# Reading a Minibinder's Interface with Aspartate Kinase

Our starting design is a 66-residue minibinder that the prediction cannot place with confidence on its target, an aspartate kinase from Armatimonadota (possibly just one domain of it). Every structure and outcome here comes from computation, not measurement.

Target sequence: MEPAQQTQERPAARAASVHFERERGVTDVVVTRGMAHVTVRLPDADPAAARLALLQSFAAGSISIFLVKLHPCAISFGVRANLVDACEEHLRAHGADFTLLRDLALVTTIAGAMRDLSGVICHIYETMLEENIGVRQTGDAYNAVLCLVAGEDSERAARALRRRFSLEDAAEDDTGPSEGVGLKAL

Starting binder: MKKELTKEEFKEFVEEIKDEDDIEIVPGSYNPEDEEEKIASVKAGDKRAYVKPEILKEFLKLILSR

In silico complex, binder last:
């Protein structure tokens, strides 16, 4: 178990290379505040037609949405705070049956190459469970894993995720949030 | 390795979506502070596709009408 040749000099570099390939998925964690979450319950009679009509009307009204989940009799999505009032007014005008949650934030785990996405996702969920942070919805983008959480939990979530993925050295010189002022800077 | 699909590859992906598949859409504008549209993602059941947002928009009506 004790090689005496240059493989020892190469093992560290090669092990680091293999290690980086598995863990290079995560390069940053970013908090974007000012989010809301909407769930619209669709009528039992022809929910697909109702869903399509609703979303076409959002497009016509320039109401951008994201993190869209389609269920048999429901649709859920995220919407930015600057569009939340317009979205709510639109839903009420169409007599929609909906639930609206305000004051959310998007915690985005950014990855350079996510070949092993399940490992990154598992670490994110484990971290959120350890912190007792509820995740309203997740999304999986090309270079990111998105988590919608309560705004009050967002900075704690980001700090825990940065710690989990060993990103603390660049963004947290003060060892995390020291005051409310720093949290506003996103 | 993730692969960005061409329009024809995405058309096949959409045609293969089953009625029982849960669908998740992450459009290219998921980051409200970044004006550049990113590659969009669509999950259907156990399969996921990555496409340019303009291609997703061409098929969005078909996907949403399910």
């Amino acid at each position: 178990m004790e090689p005496a040749q240059q493989t020892q000099e190469r093992p560290a570099a090669r092990a680091a290379s293999v290690h980086f390939e598995r863990e290079r998925g995560v390069t940053d964690v970013v908090v974007t505040r000012g989010m809301a979450h909407v769930t619209v319950r669709l009528p039992d009679a022809d929910p697909a037609a109702a869903r399509l009509a609703l979303l076409q009307s959002f497009a016509a009204g320039s109401i951008s949405i994201f993190l869209v989940k389609l269920h048999p009799c429901a649709i859920s999505f995220g919407v930015r705070a600057n569009l939340v009032d317009a979205c709510e007014e639109h839903l009420r005008a169409h007599g929609a049956d909906f639930t609206l949650l305000r004051d959310l934030a998007l915690v985005t785990t950014i990855a350079g190459a996510m070949r092993d996405l399940s490992g990154v996702i598992c670490h994110i969920y484990e971290t959120m469970l350890e912190e007792n942070i509820g995740v309203r919805q997740t999304g999986d983008a090309y270079n990111a894993v998105l988590c919608l959480v309560a705004g009050e939990d967002s900075e704690r979530a980001a700090r825990a995720l940065r710690r989990r993925f060993s990103l603390e050295d660049a963004a947290e010189d003060d060892t995390g949030p020291s005051e409310g002022v720093g949290l506003k800077a996103l | 390795m993730k692969k960005e699909l061409t329009k024809e590859e995405f058309k096949e992906f959409v045609e293969e979506i089953k009625d029982e598949d849960d669908i998740e859409i992450v459009p290219g504008s998921y980051n409200p502070e970044d004006e550049e549209e990113k590659i969009a993602s669509v999950k259907a059941g156990d399969k996921r596709a990555y496409v340019k947002p303009e291609i997703l928009k061409e098929f969005l009506k078909l996907i949403l009408s399910r």

Each candidate is made from, and compared with, the best design so far, called the baseline. Mutations are always in the binder.

## 1. Glu24Pro and Ile25Tyr

Both residues lie in the binder's first strand, with no reliable contacts yet. Is predicted binding preserved, improved or reduced following Glu24Pro and Ile25Tyr?

Reduced, so both are dropped. The binder's placement remains uncertain. Proline lacks a backbone NH and may disturb the strand, but neither mutation is tested alone.

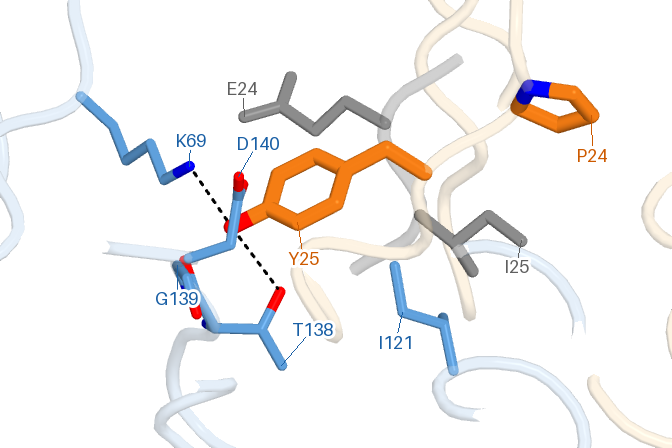
Glu24Pro and Ile25Tyr near target Lys69 and Asp140, with the old binder laid onto the new pose, old side chains gray, new ones orange and target residues blue. Here and below, any dashes link polar atoms that lie close in one sampled model; only those that persist from model to model count as bonds in the text.

## 2. Asp22Glu

Asp22, in the loop before that strand, has no established partner. How does predicted affinity change with Asp22Glu?

It holds about steady, and Asp22 stays. The longer side chain hydrogen-bonds to target His71, but this brings no clear advantage.

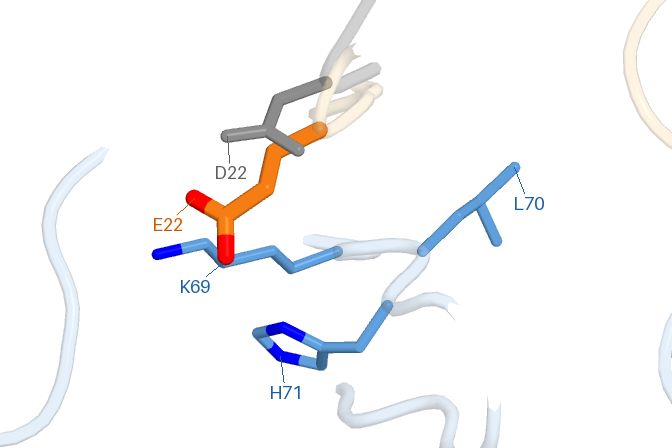
Asp22Glu with target Lys69, Leu70 and His71.

## 3. Ile23Glu

Ile23 belongs to the still unplaced first strand. Does Ile23Glu leave predicted binding unchanged?

No, it goes down, and Ile23 stays. No dependable pose emerges to explain why, though a charged residue may be a poor substitute for a hydrophobic strand former.

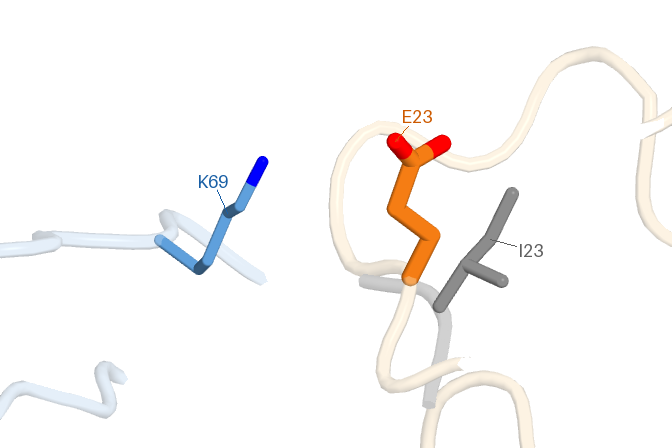
Ile23Glu near target Lys69, with the old binder laid onto the new pose.

## 4. Leu64Ile

Leu64 lies near the end of the binder's second helix, its contacts unknown. Should Leu64Ile be considered a downgrade in predicted binding?

No, an upgrade, and it becomes the baseline. The binder now has a definite pose. Ile64 packs against target Arg51, Leu52 and Leu55, and its backbone hydrogen-bonds to Arg51. Isoleucine branches closer to the backbone than leucine, which may suit this largely hydrophobic face of a target helix.

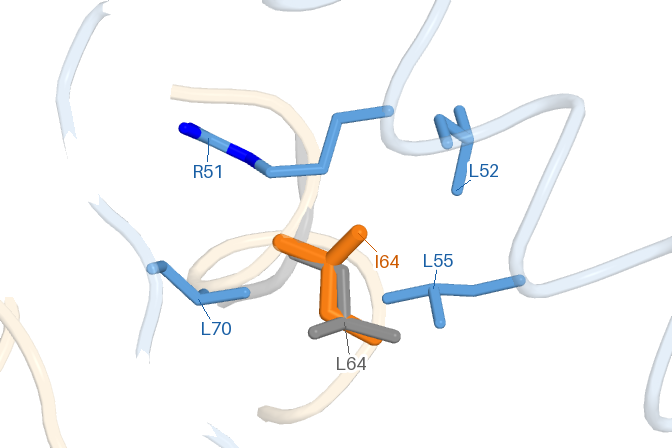
Leu64Ile with target Arg51, Leu52, Leu55 and Leu70.

## 5. Pro27Val and Tyr50Ile

Pro27, in the first strand, grazes target Ile65, Phe66 and Leu67. Tyr50, in the third, hydrogen-bonds to target Asp140 and packs against Ala141 and Tyr142. What do Pro27Val and Tyr50Ile mean for predicted engagement?

Probably stronger engagement, and both are carried forward. The pose shifts: Val27 forms a backbone hydrogen bond with target Glu179, while Ile50 keeps only Tyr142. Binder Ile25 gains target Val181, and binder Glu24 approaches Gly139 and the like-charged Asp140, while binder Tyr30, Pro32 and Ser41 lose contacts. Valine's backbone NH, absent in proline, could favor strand pairing, but the two mutations share the credit.

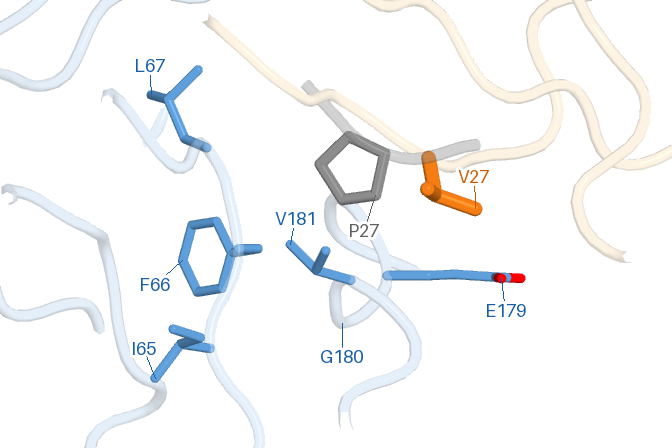
Pro27Val with target Leu67, Glu179 and Val181.

## 6. Glu24Ser and Ile39Lys

Glu24 forms a salt bridge with target Lys69, packs against Gly139 and hydrogen-bonds to the backbone of Asp140, despite their like charges. Ile39, in the second strand, rests on target Tyr142. How do Glu24Ser and Ile39Lys alter the modelled interaction?

It is diminished, and neither is kept. Ser24 retains only packing against Lys69, while Lys39 still meets Tyr142. New contacts from binder Val26 and Ser41 do not compensate. The lost salt bridge is a plausible cause, though the new lysine may contribute.

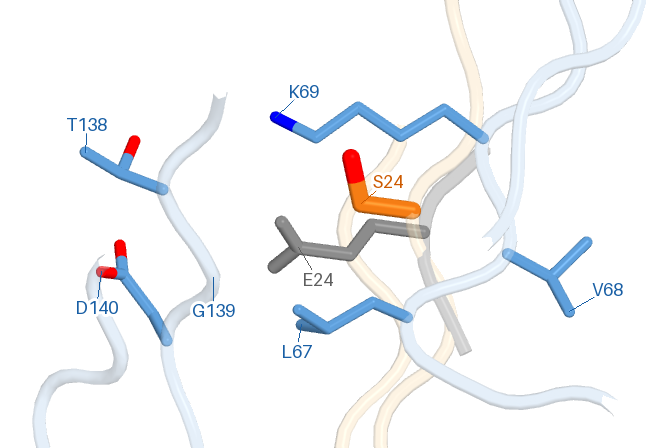
Glu24Ser with target Lys69, Gly139 and Asp140.

## 7. Ser41Thr

Ser41, in the second strand, packs against target Ala141. Is predicted binding preserved, improved or reduced following Ser41Thr?

Reduced, so serine stays. Thr41 only brushes target Asp140, Ala141 and Tyr142, and binder Lys43 loses its salt bridge to Asp140. The added methyl group may disturb a close fit.

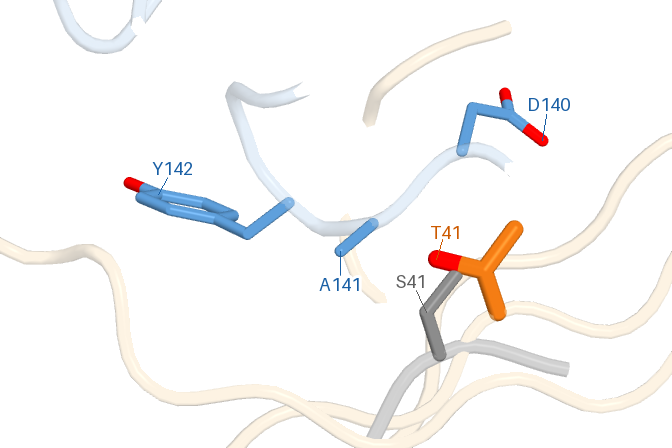
Ser41Thr with target Asp140, Ala141 and Tyr142.

## 8. Ile25Leu

Ile25 pairs its backbone with target Val68 and packs against Val181. What happens to predicted affinity with Ile25Leu?

It falls sharply, and Ile25 stays. The binder can no longer be placed reliably. Isoleucine favors strands more than leucine does, so its shape may support both pairing and packing.

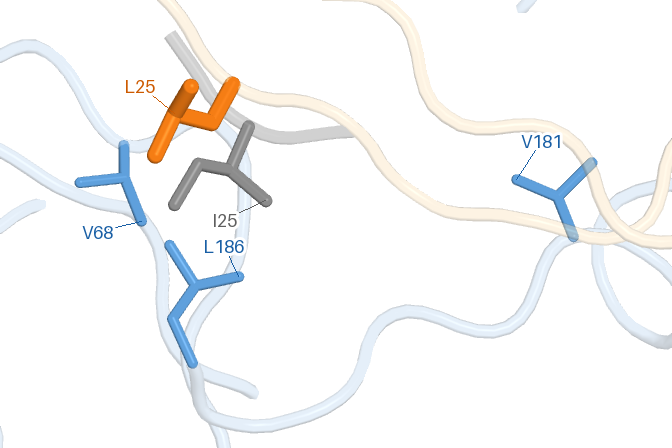
Ile25Leu with target Val68, Val181 and Leu186.

## 9. Lys43Tyr

Lys43, in the second strand, forms a salt bridge with target Asp140. Does Lys43Tyr leave predicted binding unchanged?

No, it goes far down, and the mutation is discarded. The pose becomes uncertain. Tyrosine cannot supply the positive charge that Asp140 seems to favor, and its ring may also fit poorly.

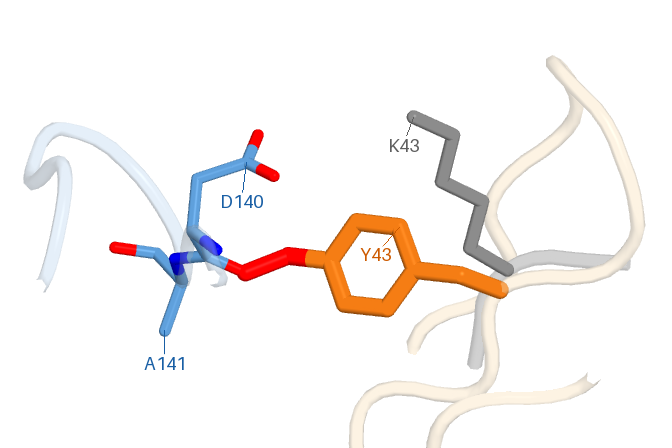
Lys43Tyr with target Asp140 and Ala141.

## 10. Val26Arg and Tyr30Thr

Val26, in the first strand, packs against target Ala141. The loop residue Tyr30 contacts target Ala141 and Ala144, and its backbone hydrogen-bonds to Asn143. Are Val26Arg and Tyr30Thr a downgrade in predicted binding?

Yes, a large one, and both are dropped. No trustworthy pose remains. A long charged side chain beside Ala141 or the loss of aromatic packing could each be responsible.

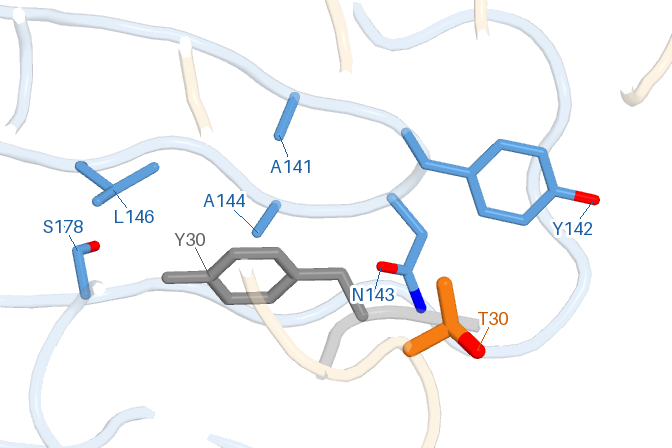
Tyr30Thr near target Ala141, Asn143 and Ala144, with the candidate laid onto the earlier design's pose.

## 11. Ile64Leu

Ile64 now contacts target Leu186 as well as Arg51, Leu52 and Leu55. What does the reversion Ile64Leu mean for predicted engagement?

Probably much weaker engagement, so Ile64 stays. The pose is again unresolved. Since the two residues are isomers, this echoes candidate 4 in pointing to shape over size.

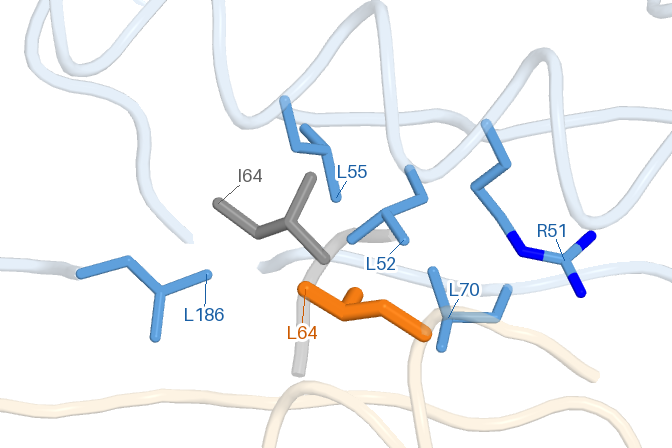
Ile64Leu with target Arg51, Leu52, Leu55 and Leu186.

## 12. Glu4Ile and Lys57Arg

Glu4, in the opening loop, makes no consistent target contact. Lys57, in the second helix, leans on target Ala185. How do Glu4Ile and Lys57Arg alter the modelled interaction?

It is greatly diminished, and neither is kept. The binder loses its defined placement. The sparse original contacts do not explain so large an effect.

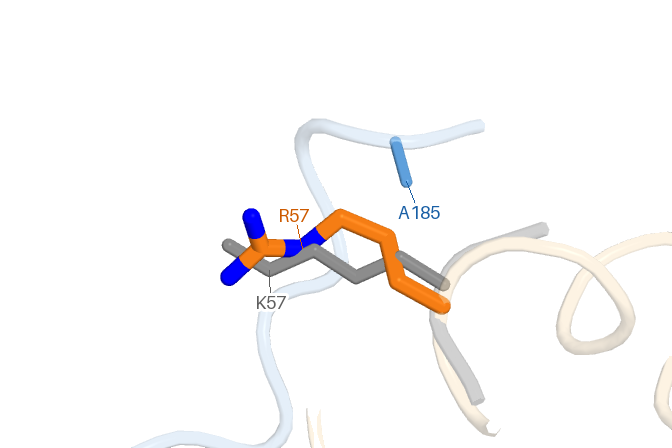
Lys57Arg with target Ala185.

## 13. Gly28Ser and Ile50Tyr

Gly28, in the first strand, skims target Glu179, and Ile50 packs against target Tyr142. Is predicted binding preserved, improved or reduced following Gly28Ser and Ile50Tyr?

Improved, making this the baseline. Ser28 lightly touches target Ala141, Tyr142 and Pro177, and the restored Tyr50 meets Tyr142. Binder Tyr30 exchanges Ala144 for Tyr142, Ser41 regains a hydrogen bond to the Asp140 backbone, and Asp21 reaches Pro72, while Asp22 and Ile25 lose packing. A less flexible strand or more aromatic contact could explain the gain. Evidently the design can do well without Ile50.

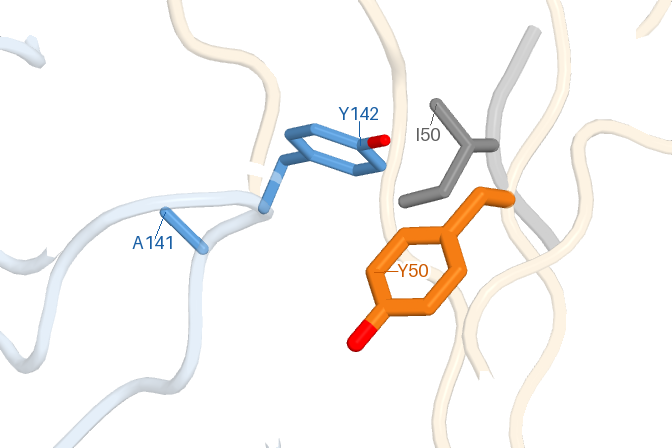
Ile50Tyr with target Ala141 and Tyr142.

## 14. Lys57Ile and Arg66Ile

Lys57 now only grazes target Ala185, and the terminal Arg66 hydrogen-bonds through its backbone to target Arg51. How does predicted affinity change with Lys57Ile and Arg66Ile?

It falls steeply, and both are discarded. Ile57 has no lasting contact, and Ile66 scarcely reaches Arg51. Binder Val26 picks up target Gly139, but Glu24 loses both that contact and its salt bridge to Lys69. These losses suggest a disturbance reaching beyond the mutated sites.

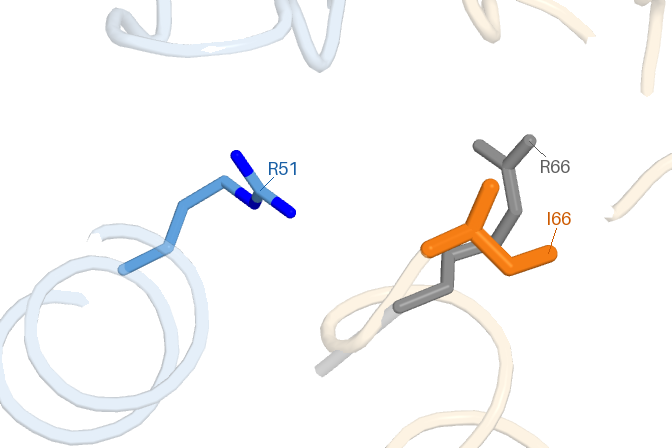
Arg66Ile with target Arg51.

## 15. Lys38Arg

Lys38, in the second strand, makes glancing contact with target Glu179. Does Lys38Arg leave predicted binding unchanged?

No, it goes down, and lysine stays. Arg38 instead brushes the like-charged target Lys184, and binder Lys43 loses its salt bridge to Asp140. Keeping the charge is apparently not enough when the side chain's shape changes.

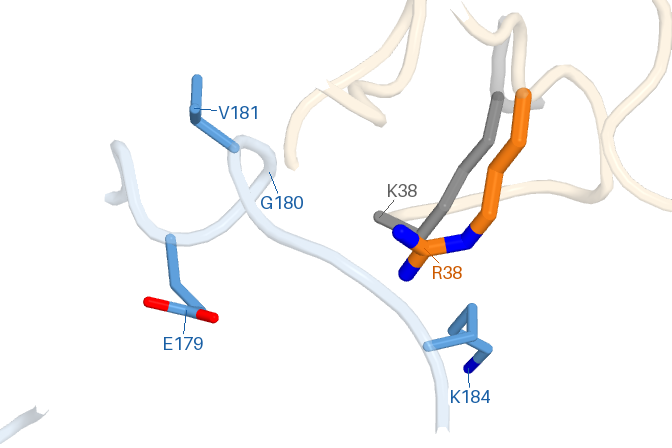
Lys38Arg with target Glu179 and Lys184.

## 16. Ile64Met

Ile64 packs against target Arg51, Leu52 and Leu55, with a backbone hydrogen bond to Arg51. Is Ile64Met a downgrade in predicted binding?

Yes, and Ile64 stays. Met64 keeps the hydrogen bond but trades Leu52 for target Leu70. As with leucine, hydrophobicity alone seems insufficient, and isoleucine's compact branching probably fits better.

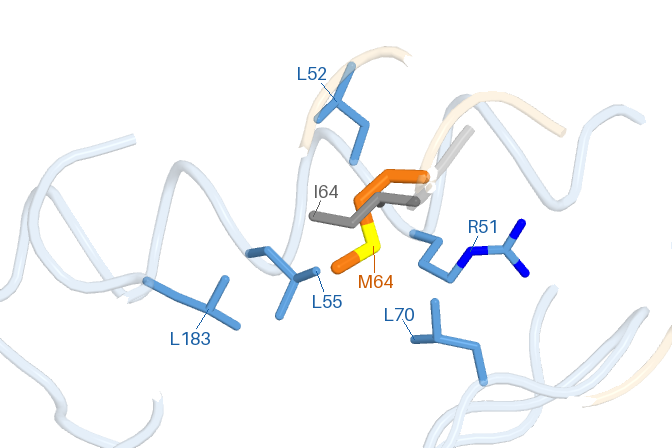
Ile64Met with target Arg51, Leu52, Leu55 and Leu70.

## 17. Ser28Thr

Ser28 sits at the fringe of target Ala141, Tyr142 and Pro177. What does Ser28Thr mean for predicted engagement?

Probably little change, so serine stays. Thr28 packs against Ala141 without clear benefit, suggesting room for either small polar residue.

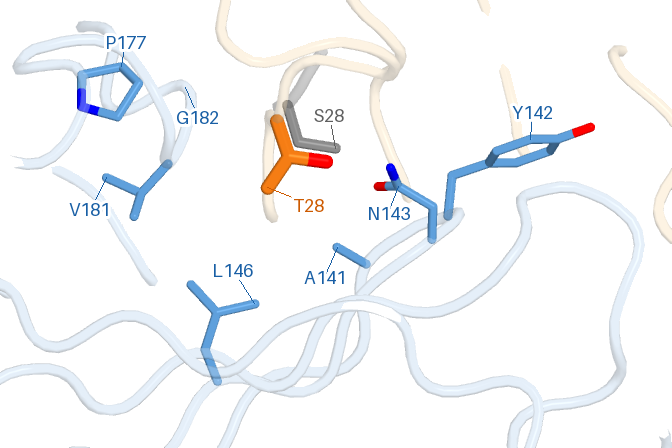
Ser28Thr with target Ala141, Tyr142 and Pro177.

## 18. Ser29Pro

Ser29, at the end of the first strand, just touches target Asn143. How does Ser29Pro alter the modelled interaction?

It is enhanced, and Pro29 joins the baseline. Proline makes no persistent target contact itself, but binder Met1 gains target Arg115, Asp22 regains His71 and Ile25 regains Val181. The benefit is probably indirect, perhaps from stiffening the backbone where strand turns into loop.

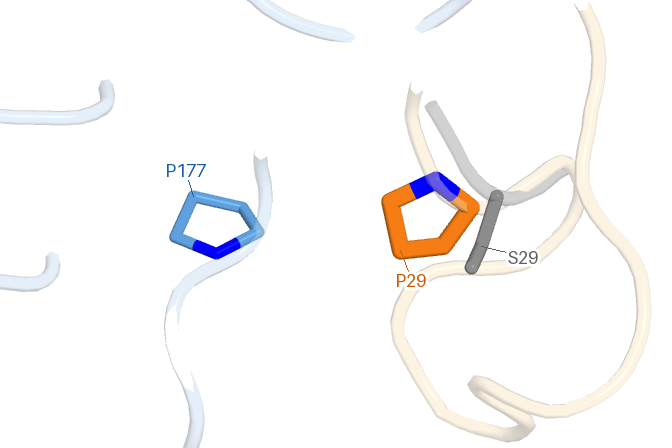
Ser29Pro with target Pro177.

## What this target wants from a binder

Candidate 18 is the best design overall, with a confidently modelled interface and far better predicted binding than the start. It carries Pro27Val, Gly28Ser, Ser29Pro and Leu64Ile.

Final binder: MKKELTKEEFKEFVEEIKDEDDIEIVVSPYNPEDEEEKIASVKAGDKRAYVKPEILKEFLKLIISR

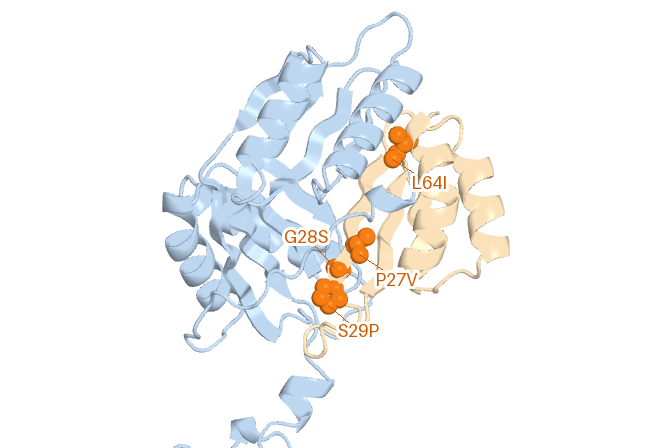
The final complex, with the target pale blue, the binder pale orange and side chains that differ from the start as orange spheres.

The predictions favor a binder strand that pairs with the target's backbone: Ile23 with target Leu70, Ile25 with Val68 and Val27 with Glu179. Hydrophobic side chains branched near the backbone suit these positions, and at 25 even leucine is disfavored. Serine or threonine serves at 28, and proline helps at 29.

They also favor isoleucine over leucine or methionine at binder position 64, against target Arg51, Leu52, Leu55 and Leu186. Binder Leu60 and Lys61 extend this helical contact, though neither is varied.

Around these contacts, the preferred design matches charges: binder Glu24 with target Lys69, Lys38 with Glu179, and Lys43 and Arg48 with Asp140. A small serine at binder position 41 lies against the Asp140 backbone, while binder Tyr30, Ile39 and Tyr50 pack around target Tyr142.

The predictions argue against adding bulk at binder position 41, replacing Lys38 with arginine or Lys43 with tyrosine, and putting an acid at 23. Changes to Glu24, Val26, Tyr30, Lys57 and Arg66 also fare poorly, though only in paired mutations, so their individual importance remains uncertain.